# Design review: a nanobody against a YdbC family protein

The target is a YdbC family protein from Rossellomorea marisflavi.

Target sequence: MLVKRIVCTVESYQRESFHMAQMVWVALRTVEGFIVQLGGWDTSDASIAYIYSFWENRDRYENFMENMHDEIFGHSNQRATYTTIKVELFEGKASGSAVNERLRECSFIRTSINDCEEQPLINKKSDETLLFSDSTARTLLFTDNEAEGIPPWTIGETVEAFMVTEDWRVHRNDS

Starting nanobody, numbered sequentially along the chain: QVQLVESGGGLVQPGRSLRLSCAASGYTLSGAPMAWYRQAPGKQRELVASIFSGDFTNYADSVKGRFTISRDNGKNTVYLQMNSLKPEDTAVYYCNVIIPNYWGQGTQVTVSS

Predicted complex (target, then binder):
């Protein structure tokens, strides 16, 4: 499985246009190899938006980027809706069907990126936390729990959190 | 006003073919991502096929190799060629402009064994 992490900085005057642009990505529901996309606003910093996009594998993602991405992006006018963008790719072994079902009803997401090879201590069972790695041995921790307290992996690194914006949630093959 | 009008549905025997058409008025289909969906009685609406610019296509696993989505920009029309039809293909078929998410009224396809 491939995970695309997108982090945007959005000024207050751009917030509505960013939201409207993000709703155009509903077109992903019809793309082969797409699984689910969701995102929202950072719970502590209203200028930060997160988007997480899940793909069956890198080849499916790259085919989409080459052949279909720019059409959707062009319809969205999204370039004008943010001041900065950071895009990062991670890979892991999670089942596409399991992730698609689990992320259908979640409302709160916690993430952390560990820049060292050591895994943070996880306080809950691993089935509540998804693990992905990039080519530089950084680890993305992703959980879809509803607890707003201390996350199960808060030892050592900054924890990011967002409330899922329902209009930004897209599942494969949905109508 | 934007209108999507599906046609070409009907009753056919298993193993036969149908071609569905979706004509648009009040909207230009060239460069717009388009899809076909279907809904069988008592089931949720499901994706059948989609088409993007440059004629890049996507298909549900259940129809791959049997169905072909295409378009004619000169006629402002999208097509679904349905070959080797099976009883499980029986549904109402809907045309969809994906962005900004317009739907047609649907056309009935019945495959009777």
């Amino acid at each position: 499985m491939l995970v695309k992490r997108i982090v945007c900085t959005v000024e207050s005057y751009q917030r509505e246009s960013f939201h409207m642009a993000q709703m155009v990505w509903v077109a992903l529901r019809t793309v082969e190899g797409f699984i689910v996309q969701l995102g929202g606003w950072d719970t502590s910093d209203a200028s930060i938006a997160y988007i997480y996009s899940f793909w069956e594998n890198r080849d499916r993602y790259e085919n989409f980027m080459e052949n279909m991405h720019d059409e959707i992006f062009g319809h969205s006018n999204q370039r004008a809706t943010y001041t900065t963008i950071k895009v990062e790719l991670f890979e892991g072994k999670a089942s596409g069907s399991a992730v698609n079902e689990r992320l259908r009803e979640c409302s709160f997401i916690r993430t952390s990126i560990n820049d060292c090879e050591e895994q943070p201590l996880i306080n809950k069972k691993s089935d509540e936390t998804l693990l992905f790695s990039d080519s530089t041995a950084r680890t993305l921790l992703f959980t879809d729990n509803e607890a707003e307290g201390i996350p199960p992996w808060t030892i050592g690194e900054t924890v990011e959190a967002f409330m899922v914006t329902e209009d930004w949630r897209v599942h494969r093959n949905d109508s | 006003q934007v209108q999507l009008v599906e046609s070409g549905g009907g009753l056919v025997q298993p193993g036969r073919s149908l071609r569905l058409s979706c004509a648009a008025s009040g909207y230009t289909l060239s460069g717009a991502p388009m899809a076909w969906y279907r809904q069988a009685p008592g089931k949720q609406r499901e994706l059948v096929a989609s088409i993007f610019s440059g004629d890049f296509t996507n298909y549900a696993d259940s129809v791959k190799g049997r169905f072909t989505i295409s378009r004619d920009n000169g006629k402002n029309t999208v097509y679904l060629q349905m070959n080797s039809l099976k009883p499980e293909d029986t549904a109402v078929y809907y045309c969809n402009v994906i962005i900004p998410n317009y739907w047609g009224q649907g056309t009935q396809v019945t495959v009777s064994s």

All structures and binding effects described here are computed, not measured.

## 1. G31→A + F52→Y + N101→A

Carrying G31→A + F52→Y + N101→A, the binder is predicted to bind far worse than the template (the best design so far, here the starting nanobody). In the template, the backbone of G31 in CDR1 hydrogen-bonds to target H75, F52 in CDR2 sits against target V31, M68, E71 and I72, and N101 in CDR3 hydrogen-bonds to target R29.

The variant cannot be placed reliably on the target. A hydroxyl added to a largely nonpolar patch or the loss of a partner for R29 could each be costly, but no single change can be blamed.

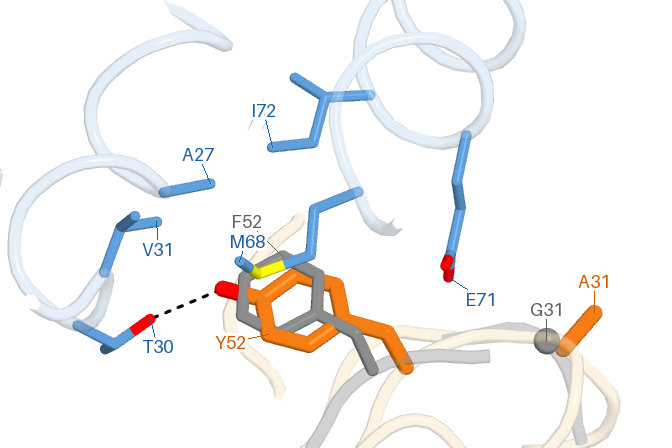
F52→Y and G31→A near target V31, M68, E71 and I72, with old side chains gray, new ones orange and target residues blue. Throughout, dashed lines are the polar contacts of just the one model drawn; the text goes by what most predictions agree on, which may be fewer bonds.

## 2. N58→R

If the binder takes on N58→R, its engagement with the target is expected to be severely impaired. N58 in CDR2 lies against target T30, V31 and E32 and hydrogen-bonds to the E32 backbone. No dependable complex emerges with arginine. Although its charge complements E32, it may be too long for a site where a short amide reaches the main chain.

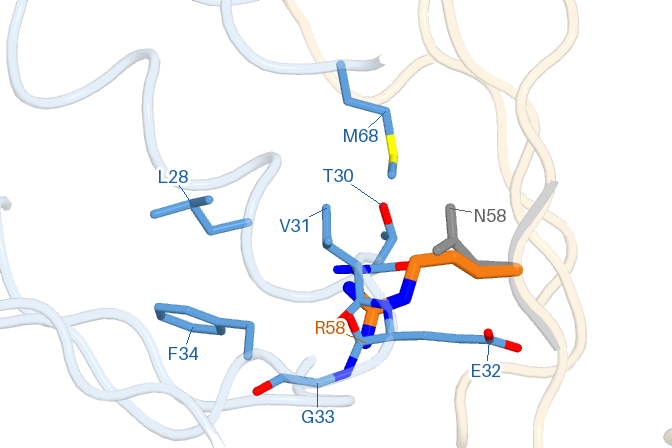
N58→R laid onto the template's pose, near target T30, V31 and E32.

## 3. F56→N

The predicted call on F56→N is sharply reduced binding. F56 in CDR2 rests its ring on target N67, whereas the asparagine variant has no well-defined binding position. This template may rely on the ring for contact surface or for the shape of the loop.

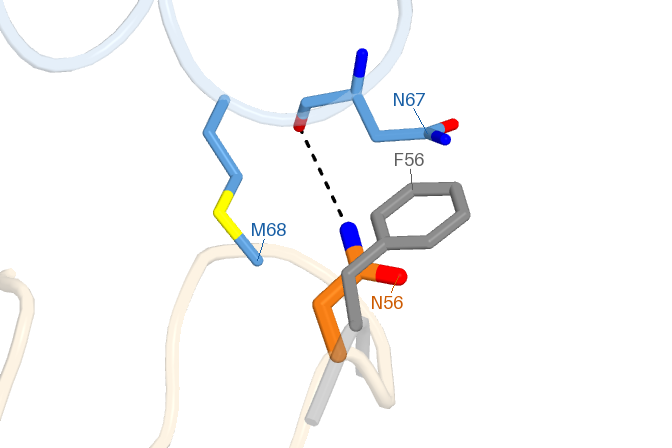
F56→N beside target N67 and M68.

## 4. F56→D + I98→M + N101→K

Modelled binding for F56→D + I98→M + N101→K is far worse than that of the template. The changes remove the ring on target N67, lengthen the CDR3 side chain lying against target A27 and T30, and put a positive charge where N101 meets target R29. Repulsion from R29 is plausible, but the variant's geometry is uncertain and the effects cannot be separated.

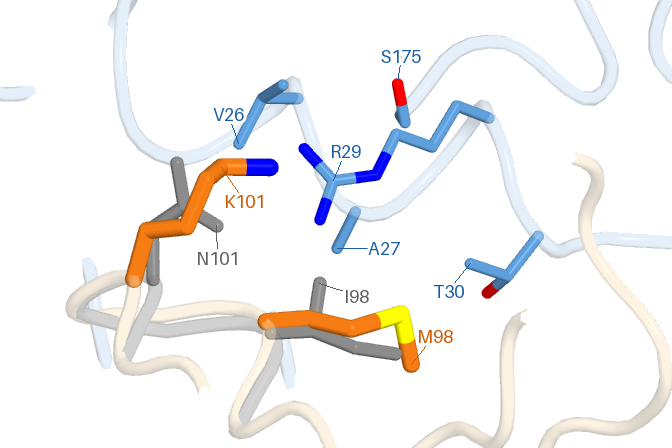
I98→M and N101→K laid onto the template's pose, near target A27, R29 and T30.

## 5. I98→V

I98→V makes the binder bind the target better in the prediction. Valine keeps the branched, nonpolar contact with target A27 and T30 while being a carbon smaller. Elsewhere, binder P33 comes to rest on target E71, and binder S50 loses its hydrogen bond to the target T30 side chain. The smaller residue may let the binder settle a little differently. I98→V is carried forward in the template.

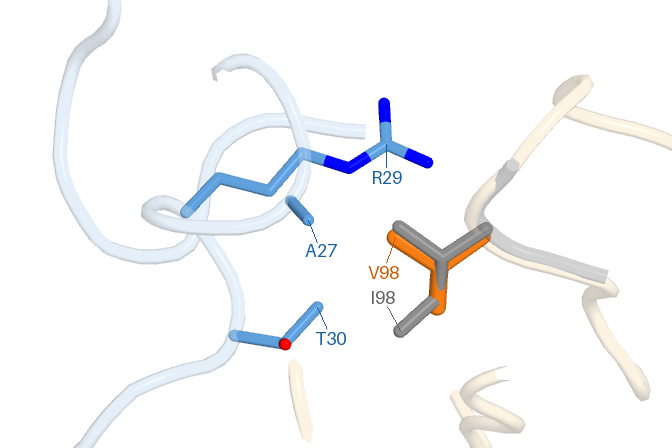
I98→V beside target A27, R29 and T30.

## 6. N101→Q

The model estimates that N101→Q greatly diminishes binding. Glutamine offers the same amide that N101 uses to hydrogen-bond to target R29, yet the variant finds no convincing fit. The extra methylene may carry the amide out of position, suggesting that reach matters in this part of CDR3.

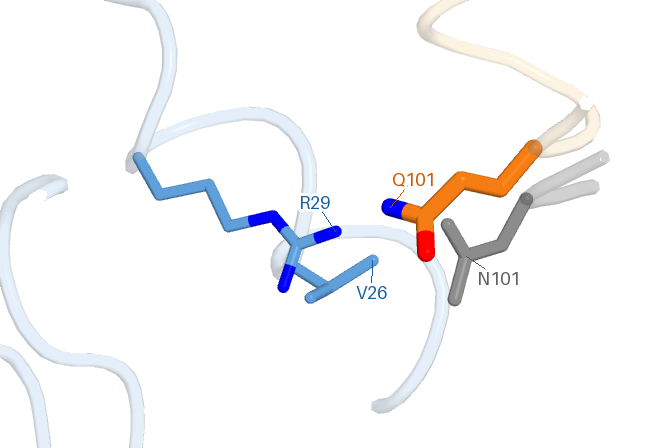
N101→Q beside target V26 and R29.

## 7. F56→G

Carrying F56→G, the binder is expected to bind far worse than the template. Glycine removes the side chain that meets target N67 and gives the CDR2 backbone more freedom. Either could contribute, but as with asparagine here, there is no trustworthy complex to inspect.

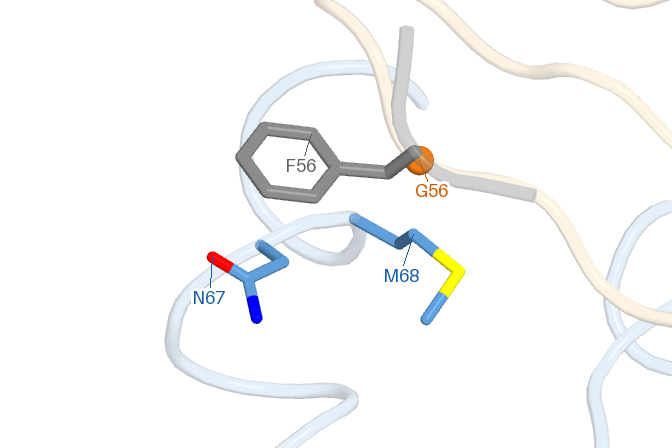
F56→G laid onto the template's pose, beside target N67 and M68.

## 8. F56→Y + T57→R + I99→T

If the binder takes on F56→Y + T57→R + I99→T, its predicted engagement is impaired. Y56 keeps the contact with target N67, extends to M68 and hydrogen-bonds to N63. Binder position 57 only grazes target E32, before and after.

In CDR3, I99 fits against target V24, A27 and H75, while the smaller, more polar threonine merely brushes V24, V26 and A27. That lost packing is the likeliest cost, although I99→T is not tested alone.

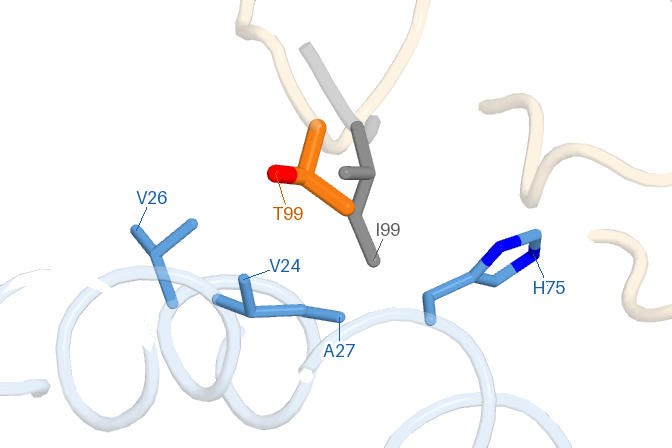
I99→T among target V24, V26, A27 and H75.

## 9. Y59→S

For Y59→S, the predicted call is reduced binding. Y59 in CDR2 hydrogen-bonds to target E32 through its backbone, whereas S59 hardly reaches that residue. The tyrosine side chain may help hold the main chain in place. Binder K64 also loses its close approach to the like-charged target R60, but any relief from that is evidently insufficient.

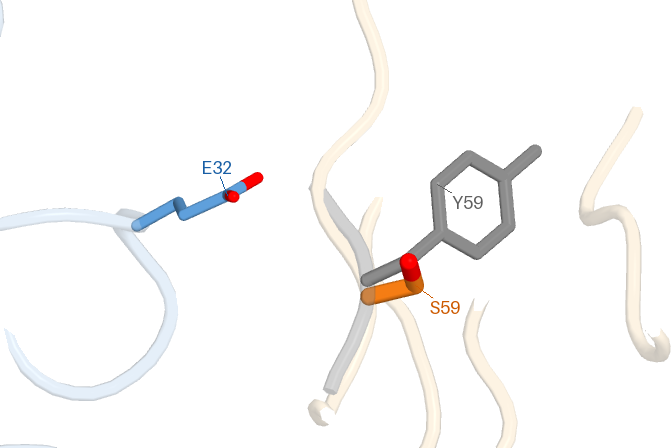
Y59→S beside target E32.

## 10. Y59→Q

Computed binding for Y59→Q is worse than that of the template. Glutamine retains the backbone hydrogen bond to target E32, so the contacts do not explain the decline. Tyrosine may have a supporting role within the nanobody that neither serine nor glutamine fills.

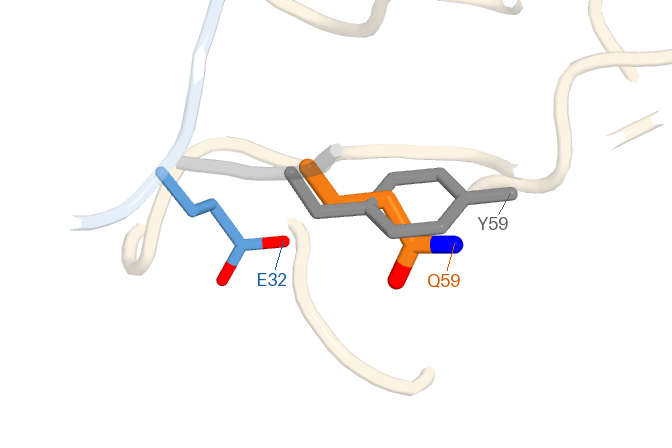
Y59→Q beside target E32.

## 11. P33→K

P33→K is predicted to make the binder bind much worse. P33 in CDR1 leans on target E71, so lysine could in principle form a salt bridge, but no reliable bound arrangement results. A long, charged side chain may be hard to accommodate in this part of the interface.

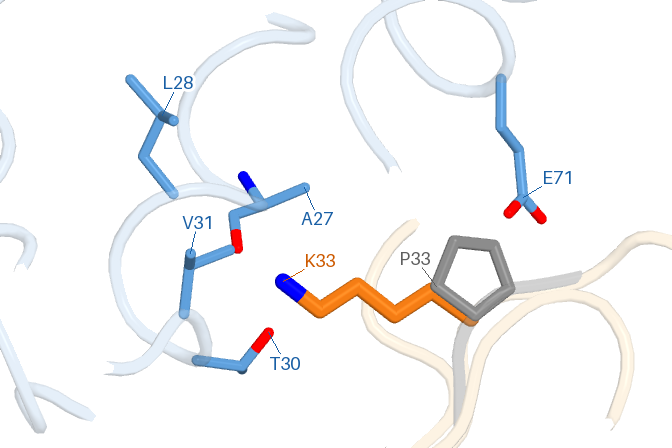
P33→K laid onto the template's pose, near target A27, T30 and E71.

## 12. Y59→D

The model estimates that Y59→D strongly diminishes binding. As with serine, the backbone hydrogen bond to target E32 fades to a marginal contact, and binder K64 is no longer close to target R60. The larger penalty may come from placing a negative charge near E32, on top of losing the tyrosine.

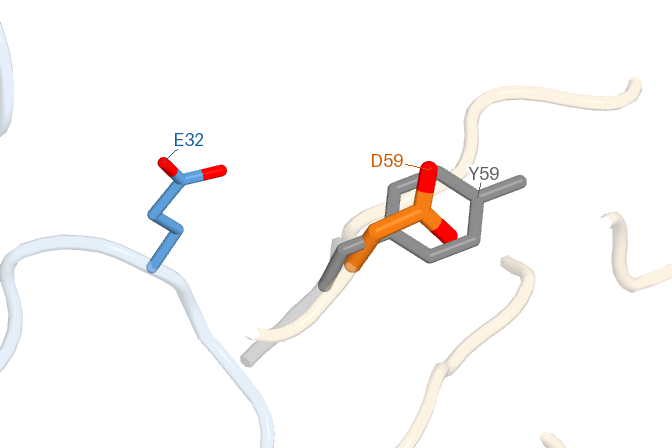
Y59→D beside target E32.

## 13. P33→I

Carrying P33→I, the binder is predicted to bind better than the template. Isoleucine lies against target E71 just as proline does, so no new partner accounts for the gain. A branched hydrocarbon may fit the nonpolar stem of the glutamate better, without the burden of lysine's length and charge. P33→I joins I98→V in the template.

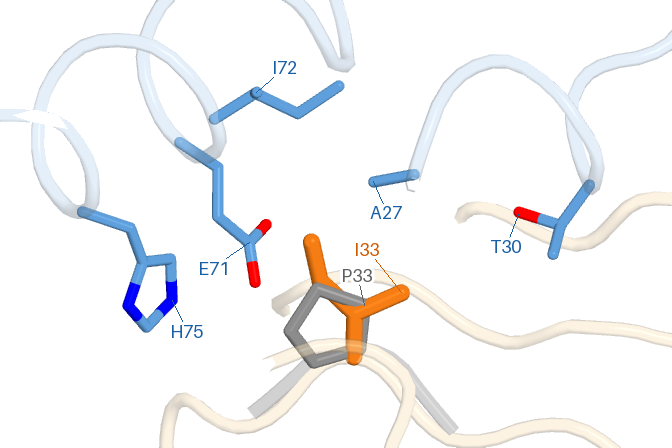
P33→I near target T30, E71, I72 and H75.

## 14. G54→K

If the binder takes on G54→K, its engagement is expected to be badly impaired. G54 has no consistent contact with the target, and the lysine variant's placement is unresolved, so contacts offer no explanation. Glycine can adopt backbone angles that other residues resist, and the CDR2 turn may need them.

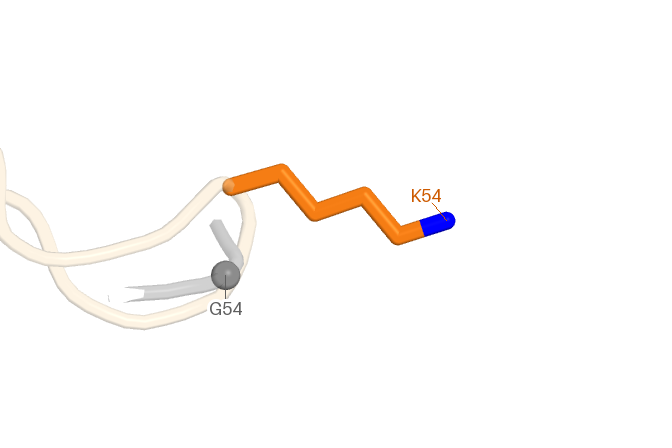
G54→K laid onto the template's pose, with no target residue near enough to draw.

## 15. D55→G + F56→Y + N101→D

The predicted call on D55→G + F56→Y + N101→D is enhanced binding. Binder position 55 has no lasting target contact as either residue. Y56 again adds a hydrogen bond to target N63 and contact with M68 while staying on N67. D101 keeps asparagine's length and turns the hydrogen bond with target R29 into a salt bridge.

These interactions plausibly help, and glycine may ease the CDR2 turn, but none of the changes is isolated. All three enter the template.

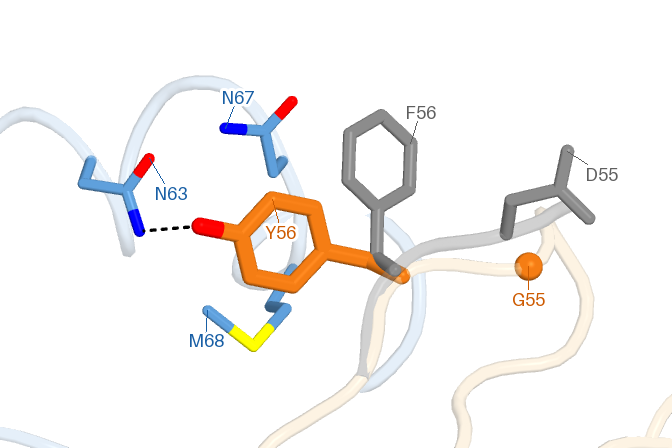
F56→Y and D55→G with target N63, N67 and M68.

## 16. A32→G + I33→R + V98→I

Modelled binding for A32→G + I33→R + V98→I falls far below that of the template. In CDR1, A32 only skims target E71 while I33 presses against it, and in CDR3, V98 meets target A27 and T30. The variant yields no credible complex. Arginine at 33 echoes the earlier lysine, V98→I undoes a favorable change, and glycine may loosen CDR1, though their shares of the loss are unknown.

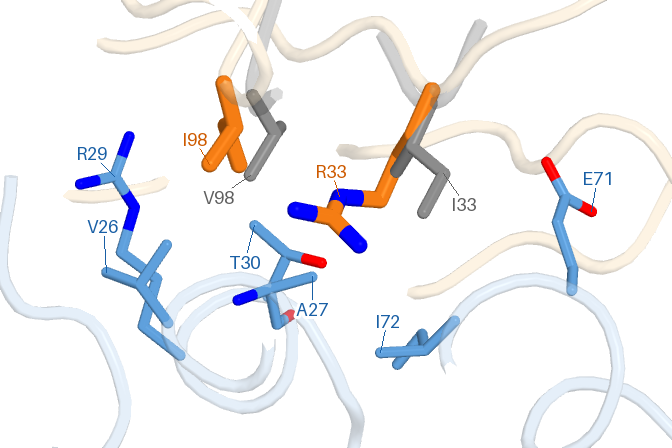
I33→R and V98→I laid onto the template's pose, near target A27, T30, E71 and I72.

## 17. Y56→S

Y56→S makes little difference to predicted binding, and the template keeps Y56. Serine gives up the hydrogen bond to target N63 and the packing against N67, but still touches M68.

A ring at 56 therefore appears dispensable here, even though asparagine and glycine fare very poorly in earlier templates. The intervening changes may make the interface less dependent on this position, or serine may suit the loop better than those residues do.

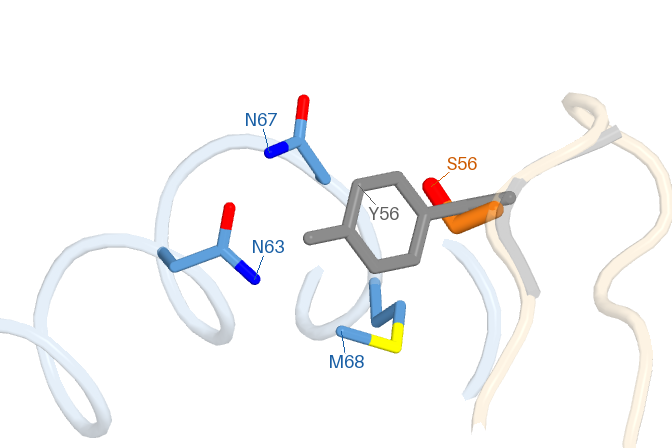
Y56→S beside target N63, N67 and M68.

## The final design

The best design is variant 15, which carries P33→I + D55→G + F56→Y + I98→V + N101→D. It is predicted to bind far better than the starting nanobody, and its interface is modelled with confidence.

Final sequence: QVQLVESGGGLVQPGRSLRLSCAASGYTLSGAIMAWYRQAPGKQRELVASIFSGGYTNYADSVKGRFTISRDNGKNTVYLQMNSLKPEDTAVYYCNVVIPDYWGQGTQVTVSS

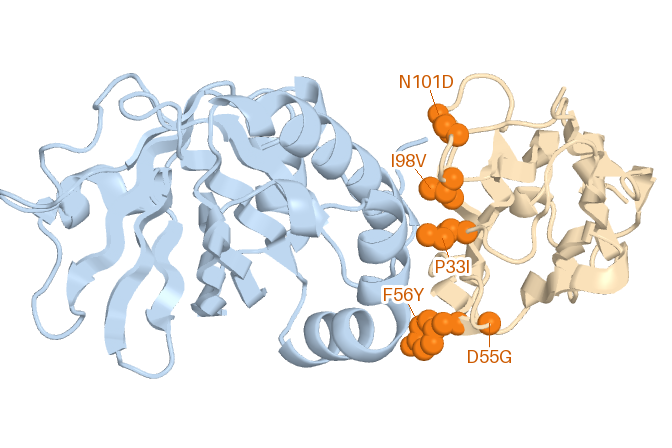
The whole final complex, with the target pale blue, the binder pale orange and side chains that differ from the start as orange spheres.

## What this target wants from a binder

Along the target helix containing V24, A27, R29 and T30, the predictions favor branched nonpolar residues in CDR3: valine at 98 and, on less direct evidence, isoleucine at 99. Target R29 appears to suit a short partner at binder position 101, with aspartate in the best combination.

At target M68, E71 and I72, the favored design relies largely on nonpolar packing from binder F52 and, against E71, I33. Around target E32, the predictions favor keeping the short amide of N58 and the aromatic Y59. Glycine is preferred at 54, while position 56 accepts tyrosine or serine in the final background.

Other modelled contacts are never varied, so their importance is untested. Binder Y37 and N96 hydrogen-bond to target R29, S50 to the T30 backbone and S53 to E71, while K64 forms a salt bridge with E32. Framework residues Y37, R45, L47 and W103 gather around the target's tail, N173 to S175.

The predictions argue against long positive side chains at binder positions 33, 54 and 58, a longer residue at 101, and an acid at 59. Asparagine and glycine at 56 are also disfavored, at least in the earlier templates. A nearby glutamate on this target is not enough reason to add lysine or arginine: the favored contact changes adjust size or chemistry modestly and keep their existing partners.